Substitutions at the interface between an antibody Fv and a bacterial plasmid stabilization protein

The starting design is an antibody Fv that sits against a bacterial plasmid stabilization protein, with its loops spread over a helical surface and a neighbouring strand. The structures and effects described here are all computational predictions, and none has been checked by experiment.

The target sequence is: MKILFSKKAEKYLASLPPRIALHILDRIQKIPEGDIKPLSGRKGEYRLRMGKYRVLFFIEKEDIYVVKIDTRGDIYKH

The starting design is: VH: QVQLKESGPDLVQPSQTLSLTCTVSGFSLSSSQMHWVRQPPGKGLEWVGTLYSPTLIYYNSALKSRLSISRDTSKNQVFLKLSSLETEDTAMYYCTRLDIDSDSDNAVYYWGQGTSVTVSS VL: DIQMTQTTSSLSASLGDRVTFSCRASQDDSDWLNWYQQKPDGTVKLLIFYISKLHSGVPSRFSGSGSGTDYSLTIANLEQEDFATYFCQQLGVNQVTFGSGTKLEIK

In silico complex, binder last:
């Protein structure tokens, strides 16, 4: 199982304070542990929550693709 | 028990490529943050790079053009390749692991013993 | 790039003394600052992380403090094994920077 990051997710992590960013990375690396829910009506798409942060990812061929990371309450369209 | 052991050639020539291996045990490499750090003789510690995943890797800007870090999780190995070697690349090379517990806001750092590399004609 | 400055290259002290090491960051951008001990044989050991938290197994005579750009490591009641070189480090996601180190020598 590999965990792959989009450029958007990478850029967002680089913009955070190091302690927060590194804890988010640790939580992502421990998927499927944590507060994870599937997205309604979207097969293989999930969100992981860590405090106010939300990680959007999908699973394809047993690999995890981190699409974006944002704060809860932010409105982003696909 | 967590163990990290660096290995590779102890003597290489300028212009060649250095290839180092860090063999690990006692933890899941696929869920780990791995670093390479080096120390030239009589000098301080220098960060070489950090591997978070196959697509999330960061390098020291001074070395980036010559540097590649990768891993093979099935072999429990992390790799460092440094091309176009110079005598200034002579150093002790360490692999290290950062283990974070997000729930307890705690961290543990593990350091290998290091491997000595001399770049000389 | 963030620079970590340890202006004092060496300190002299006696057994039982209290000593303080100083480290200054070029930017106030990080809450993850570490302190390391390096023995004369080259062995490197994490002492303090998150500015002030003791790493597992580190004696309580070690303490860390600081904020903004200024950070300190203090050793109370120096023991023989404490004579070593001490490095600060700012840990970030895409950049890791060490100070140049301060060597503690027996007086």
């Amino acid at each position: 199982m590999k965990i792959l990051f989009s450029k958007k997710a990478e850029k967002y992590l680089a913009s955070l304070p190091p302690r927060i960013a590194l804890h988010i990375l640790d939580r992502i690396q421990k998927i499927p542990e944590g507060d994870i829910k599937p997205l309604s009506g979207r097969k293989g798409e999930y969100r992981l929550r860590m405090g106010k942060y939300r990680v959007l990812f999908f699973i394809e061929k047993e690999d995890i693709y981190v699409v974006k990371i944002d704060t809860r309450g932010d409105i982003y369209k696909h | 028990q967590v163990q990290l052991k660096e290995s590779g050639p102890d003597l290489v020539q300028p212009s060649q490529t250095l290839s180092l291996t860090c063999t690990v045990s006692g933890f899941s490499l696929s869920s780990s943050q791995m670093h390479w750090v080096r120390q030239p003789p009589g000098k301080g510690l220098e960060w070489v790079g950090t591997l978070y995943s196959p697509t999330l890797i960061y390098y020291n800007s001074a070395l980036k053009s010559r540097l590649s870090i990768s891993r093979d999780t099935s072999k429990n190995q992390v790799f460092l390749k440094l091309s176009s070697l110079e005598t200034e690349d002579t150093a002790m090379y360490y692999c290290t692991r950062l283990d974070i517990d997000s729930d307890s806001d705690n961290a543990v750092y593990y350091w290998g013993q290091g491997t000595s590399v001399t770049v000389s004609s | 790039d963030i620079q970590m400055t340890q202006t004092t290259s060496s300190l002299s002290a006696s057994l039982g003394d209290r000593v303080t090491f100083s480290c200054r960051a070029s930017q106030d951008d990080s809450d993850w600052l570490n302190w390391y001990q390096q023995k004369p044989d080259g062995t490197v050991k994490l002492l303090i992380f998150y500015i002030s938290k003791l790493h597992s197994g580190v004696p309580s005579r070690f303490s860390g403090s600081g904020s903004g750009t200024d950070y300190s490591l203090t050793i109370a009641n120096l023991e023989q094994e404490d004579f070593a070189t001490y490095f600060c480090q700012q840990l970030g996601v895409n950049q890791v920077t060490f100070g140049s180190g301060t060597k503690l020598e027996i007086k």

Residues are numbered sequentially along each chain, without an antibody numbering scheme. CDR-H2 follows the target strand, where heavy-chain S53 and T55 hydrogen bond to the backbone of target I3 and F5, respectively. On the helical surface, target L22 is surrounded by heavy-chain Y52 and I100 and by light-chain W32, L91 and V93, while target Q29 hydrogen bonds to the backbone of heavy-chain S32 and Y52. CDR-H3 supplies polar contacts to target R19, H23, D26, R27 and K30. This design is the current lead at the outset, and each mutant is made from, and compared with, the lead of the moment.

With heavy-chain Q33->D, the binder is predicted to bind the target far less tightly. The glutamine, in CDR-H1, hydrogen bonds to the backbone of target L22, whereas the mutant cannot be placed reliably on the target. Aspartate is shorter and lacks the amide donor, and it would bring a negative charge near target D26 and the nonpolar L22 and L25. That charge is a plausible cause of the loss. The substitution is not kept.

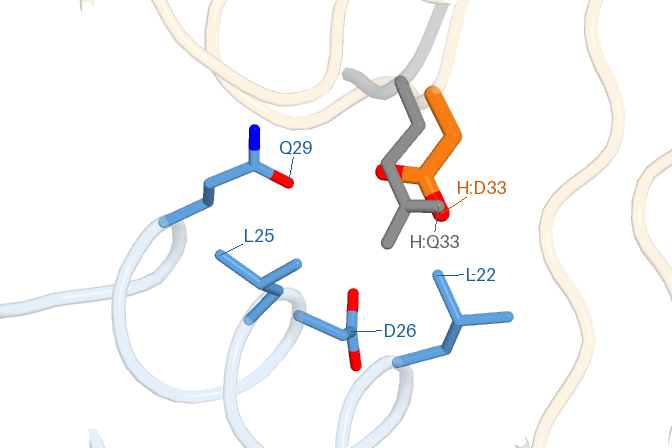
Heavy-chain Q33->D is overlaid on the earlier pose, with the old side chain in gray, the new one in orange and target L22, L25, D26 and Q29 in blue. Each close-up shows one of several predicted models, with close polar atoms joined by dashes; a bond that most other predictions lack is treated as absent in the text.

As a result of light-chain W32->D, much of the predicted affinity toward the target is lost. This CDR-L1 tryptophan lies against target R19 and L22, and no dependable binding arrangement emerges for the mutant. An indole ring can cover both a leucine and the long side chain of an arginine. Aspartate might pair with the arginine's charge, but it probably cannot replace that broad surface. The tryptophan stays.

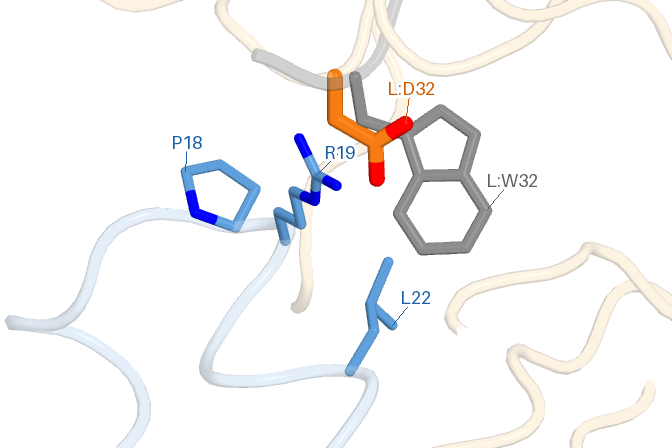
Light-chain W32->D is shown with target P18, R19 and L22.

Applied to this binder, heavy-chain Y58->H is predicted to be detrimental to binding. The CDR-H2 tyrosine rests on target E10, while histidine finds no lasting partner, perhaps because its smaller ring falls short. Elsewhere, light-chain D31 loses its packing against target R19, and heavy-chain D103 comes close to the like charge of target E33. These shifts may add to the cost, and the starting design remains the current lead.

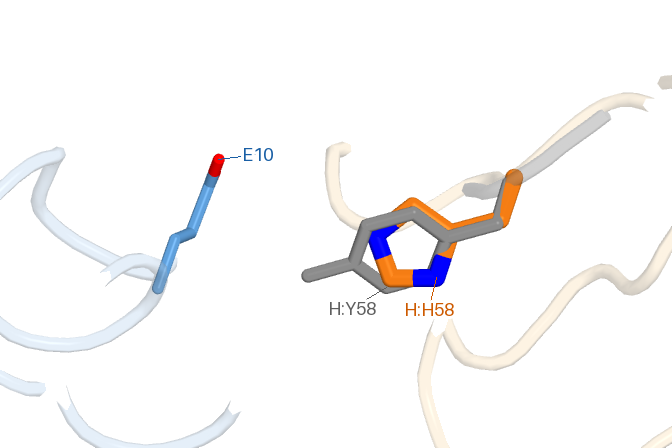
Heavy-chain Y58->H is shown beside target E10.

With heavy-chain Q33->T and D103->Y together, the binder is expected to bind more tightly. Threonine gives up the hydrogen bond to the backbone of target L22 and only grazes target Q29. In CDR-H3, the aspartate's salt bridge to target R27 is exchanged for tyrosine packing against both R27 and K30, whose long side chains offer a suitable surface for a ring. The backbone of heavy-chain S102 also gains a hydrogen bond to target R27, while light-chain V93 loses contact with target A21 and L22. The new packing could explain the gain, but neither substitution is examined alone, so the credit cannot be divided. Both are carried forward in the current lead.

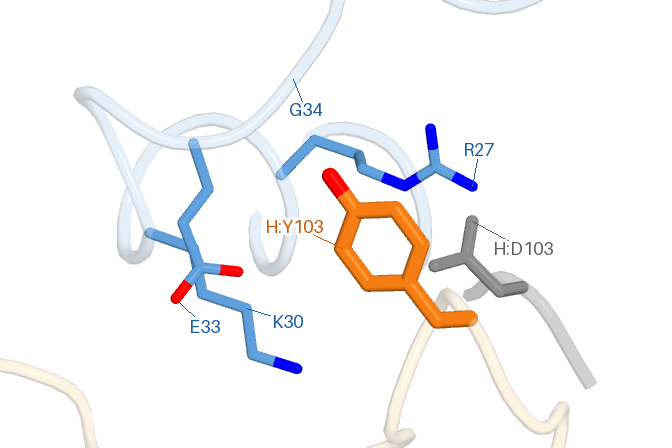
Heavy-chain D103->Y is shown with target R27, K30, E33 and G34.

As a result of heavy-chain S53->D, computed affinity falls sharply. The CDR-H2 serine hydrogen bonds to the backbone of target I3 and sits against F5. Aspartate touches I3 but keeps neither interaction. A likely reason is that a small hydroxyl can donate a hydrogen bond to the strand, whereas a carboxylate cannot and is costly to remove from water. A new hydrogen bond from light-chain Y50 to target R19 and a contact between light-chain V93 and target A21 do not compensate, and serine is retained.

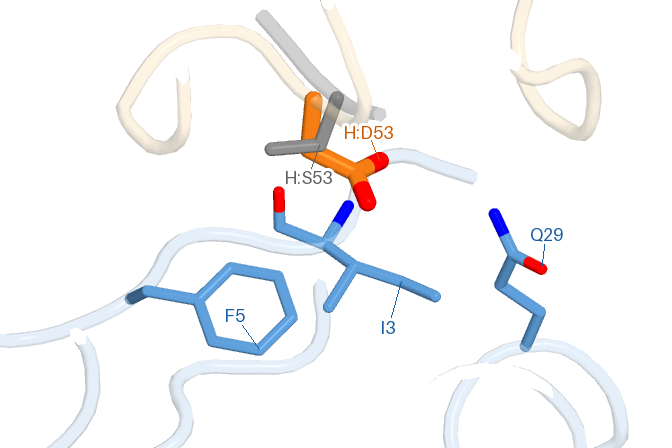
Heavy-chain S53->D is shown with target I3, F5 and Q29.

Applied to the current lead, heavy-chain D101->Y is predicted to be highly detrimental. This CDR-H3 aspartate has mixed surroundings, forming a salt bridge with target K30 while lying near the negative charge of target D26. Removing it might be expected to relieve repulsion, yet the tyrosine mutant has no well-defined position on the target. The salt bridge may outweigh the repulsion, or the loop may have no room for a ring. The aspartate is kept.

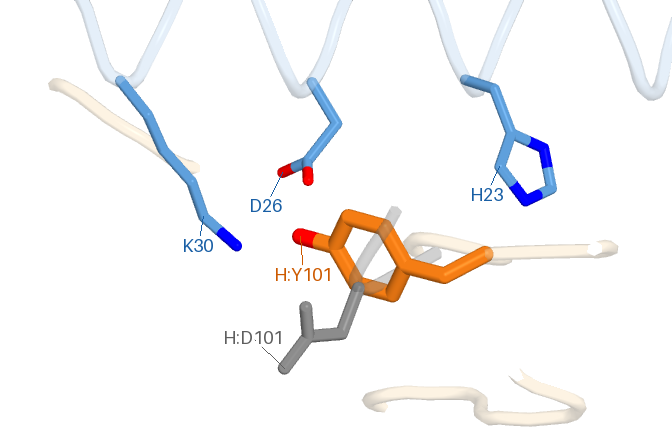
Heavy-chain D101->Y is overlaid on the earlier pose, with target H23, D26 and K30.

With heavy-chain S102->P and Y103->R, the modelled binder holds the target much less tightly. The serine lies against target H23, D26 and R27, and hydrogen bonds to D26 and R27 through both its backbone and its side chain. Proline, which has neither a hydroxyl nor a backbone NH, retains only the contact with H23. Arginine loses the tyrosine's packing against target R27 and K30, possibly because their positive charges repel it. The disturbance spreads along CDR-H3, as heavy-chain I100 parts from target H23 and heavy-chain D105 loses its bonds to target R19 and H23. Either substitution or both could be responsible, and neither is adopted.

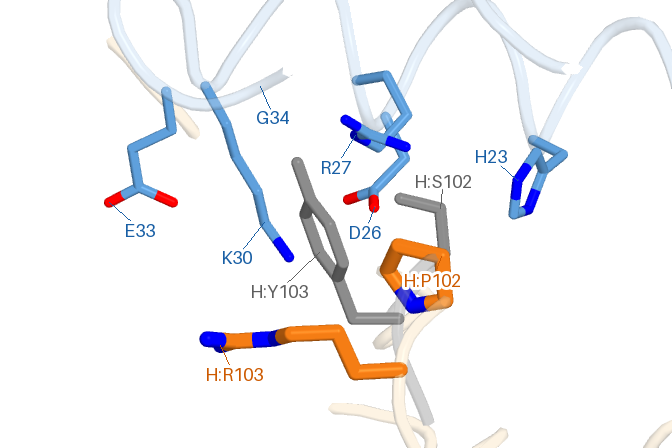
Heavy-chain S102->P and Y103->R are shown with target H23, D26, R27, K30, E33 and G34.

As a result of light-chain N94->E, predicted affinity is neither appreciably gained nor lost. The CDR-L3 asparagine just brushes target A14, and glutamate settles against it more fully. Alanine offers no partner for a charge and little surface to bury, which may be why the closer contact makes so little difference. The current lead keeps its asparagine.

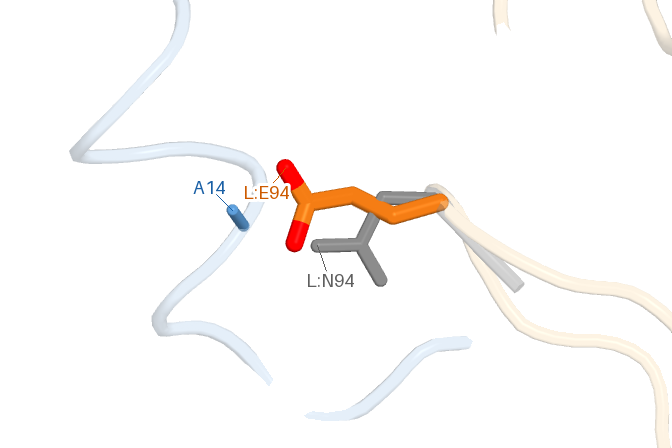
Light-chain N94->E is shown beside target A14.

Applied to this binder, heavy-chain T33->F is predicted to be roughly neutral. Where threonine scarcely reaches target Q29, phenylalanine lies against L22, L25, D26 and Q29. Heavy-chain L56 also gains contact with target L25, and light-chain V93 with target L22. The contacts do not explain why this extra packing brings no benefit. The position evidently accepts neutral side chains of quite different sizes, which supports the inference that charge was the difficulty with aspartate. Threonine remains in place.

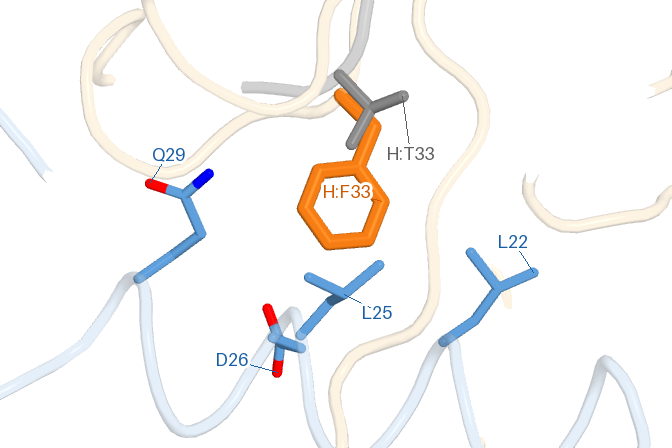
Heavy-chain T33->F is shown with target L22, L25, D26 and Q29.

With heavy-chain Y103->W, the binder is predicted to bind less tightly. Tryptophan preserves the packing against target R27 and K30 and extends to G34. Further contacts appear between heavy-chain P54 and target L4, and between light-chain V93 and target A21 and L22. However, heavy-chain D105 loses its salt bridge to target R19, which suggests that the larger ring shifts CDR-H3 at the expense of a more valuable interaction. Tyrosine is retained.

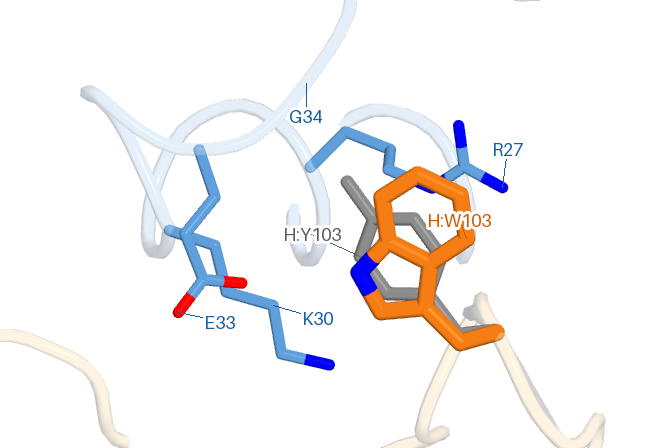
Heavy-chain Y103->W is shown with target R27, K30, E33 and G34.

As a result of heavy-chain Y58->D, a large loss of affinity is predicted. In the current lead the tyrosine makes only glancing contact with target E10, yet the aspartate mutant yields no trustworthy complex. Repulsion from E10 may contribute. Because histidine also fared worse here, the tyrosine may additionally help to shape the binding surface in a way that its target contacts do not reveal. The lead is unchanged.

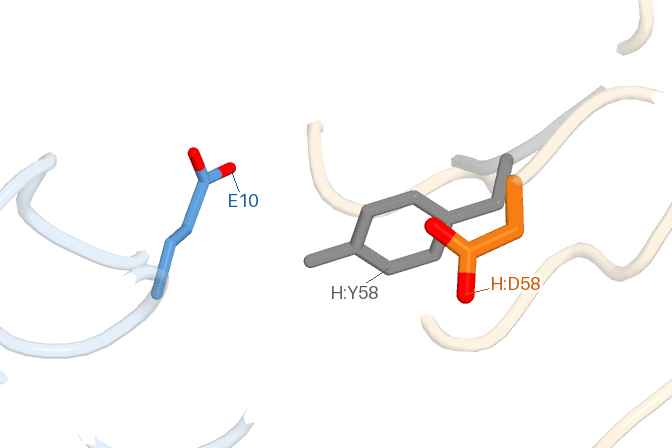
Heavy-chain Y58->D is overlaid on the earlier pose, beside target E10.

Applied to the current lead, light-chain Y50->T is computed to be about neutral for binding. Both side chains at this CDR-L2 position rest against target R19, and the mutant gains a contact between heavy-chain P54 and target L4. The aromatic ring seems dispensable here, since a much smaller residue still reaches the arginine. With no clear gain, the substitution is not carried forward.

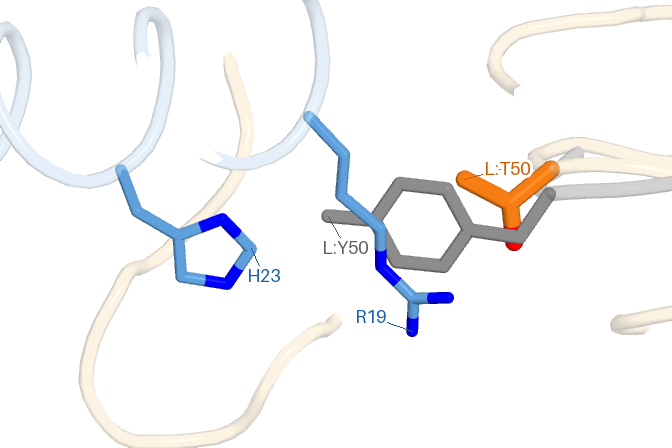
Light-chain Y50->T is shown with target R19 and H23.

With heavy-chain S53->Y and D101->F, the binder is expected to bind far less tightly. The pair removes the serine that bonds to the backbone of target I3 and touches F5, along with the aspartate that pairs with target K30. The mutant's placement is too uncertain for new contacts to be assigned. The effects cannot be separated, although the result agrees with the earlier single substitutions in suggesting that these positions are sensitive to change. Both original residues stay.

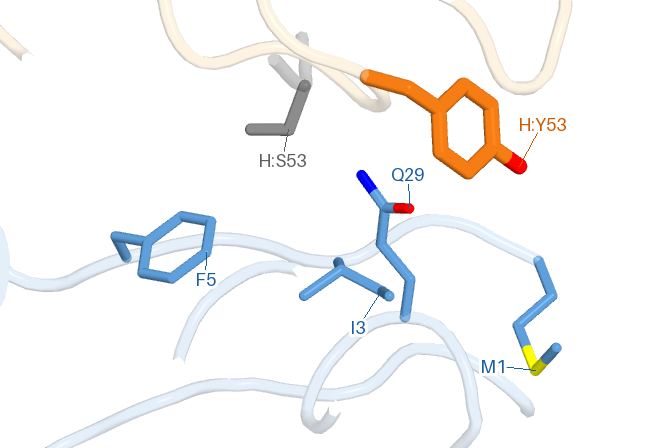
Heavy-chain S53->Y is shown with target M1, I3, F5 and Q29.

As a result of light-chain S30->R, predicted affinity toward the target is gained. The CDR-L1 serine only skims target P18, and arginine makes no persistent contact of its own, although light-chain V93 recovers its packing against target L22. Direct contacts therefore do not account for the improvement. An indirect effect is possible, for example from adding a positive charge to a loop rich in aspartate. This mutant becomes the current lead.

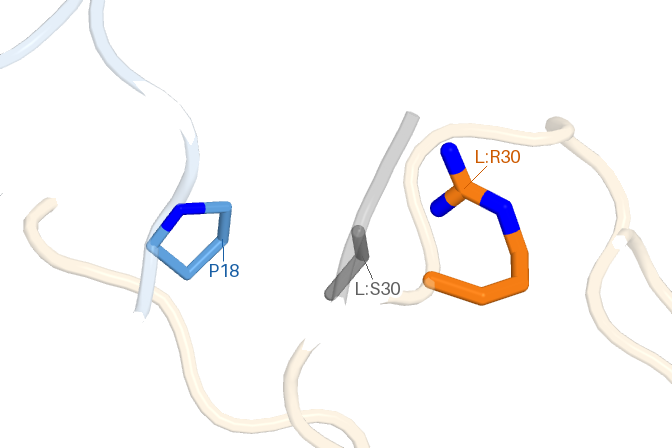
Light-chain S30->R is shown beside target P18.

Applied to this binder, heavy-chain P54->E is predicted to be beneficial. The CDR-H2 proline lies against target K2 and L4. Glutamate keeps the contact with K2, gives up L4 and adds a hydrogen bond to the backbone of target I3. Replacing proline frees a backbone NH and relaxes the loop, which may allow a better fit to the strand. The negative charge may also suit the nearby lysine, though no salt bridge is seen. Light-chain R30 now rests against target P17, and the substitution is kept.

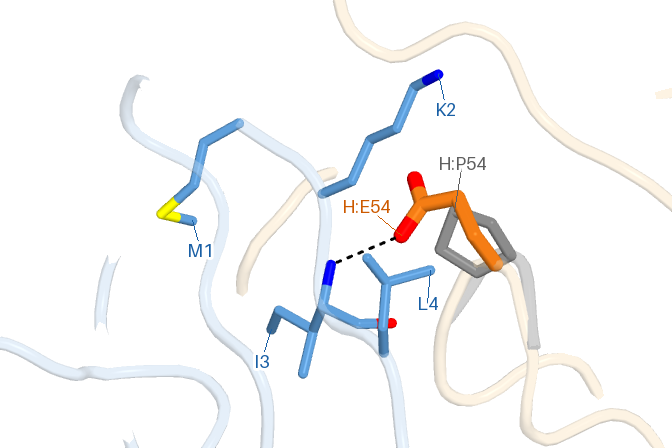
Heavy-chain P54->E is shown with target M1, K2, I3 and L4.

The best design overall thus combines heavy-chain Q33->T, P54->E and D103->Y with light-chain S30->R. It is predicted to bind far better than the starting design, and its interface, in which heavy-chain T33 hydrogen bonds to target Q29, is modelled with confidence.

Its sequence is: VH: QVQLKESGPDLVQPSQTLSLTCTVSGFSLSSSTMHWVRQPPGKGLEWVGTLYSETLIYYNSALKSRLSISRDTSKNQVFLKLSSLETEDTAMYYCTRLDIDSYSDNAVYYWGQGTSVTVSS VL: DIQMTQTTSSLSASLGDRVTFSCRASQDDRDWLNWYQQKPDGTVKLLIFYISKLHSGVPSRFSGSGSGTDYSLTIANLEQEDFATYFCQQLGVNQVTFGSGTKLEIK

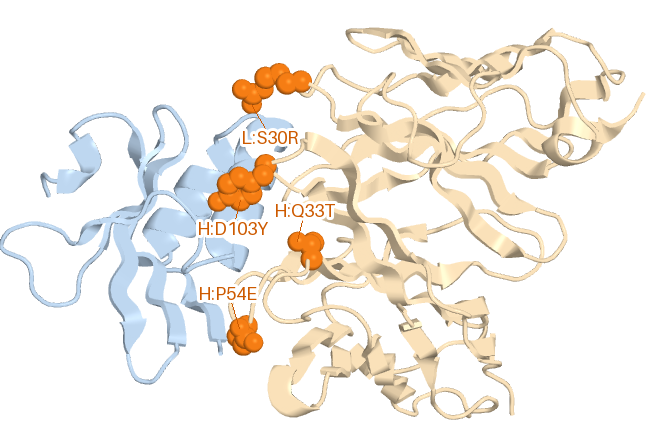
The final complex is shown with the target in pale blue, the binder in pale orange and the side chains that differ from the start as orange spheres.

Taken together, the predictions favor a binder that hydrogen bonds to the target strand, covers target L22 with nonpolar side chains and complements the charged helical surface. Along the strand, they favor a small hydroxyl at heavy-chain position 53 and glutamate over proline at 54, with tyrosine retained at 58. Over target R19 and L22, they favor the broad ring of light-chain W32. In CDR-H3, the preferred arrangement has heavy-chain D101 and D105 paired with target K30 and R19, heavy-chain S102 bonded to target D26 and R27, and heavy-chain Y103 lying across target R27 and K30. Arginine is preferred to serine at light-chain position 30, for reasons that remain unclear.

Heavy-chain position 33 accepts threonine or phenylalanine, and light-chain positions 50 and 94 tolerate the alternatives examined. The predictions disfavor aspartate at heavy-chain positions 33, 53 and 58 and at light-chain position 32, as well as histidine at heavy-chain 58, an aromatic ring at heavy-chain 101 and tryptophan at heavy-chain 103. Added packing alone does not reliably improve predicted binding, and the favored changes leave the polar contacts to the strand and to target R19, H23 and K30 largely in place.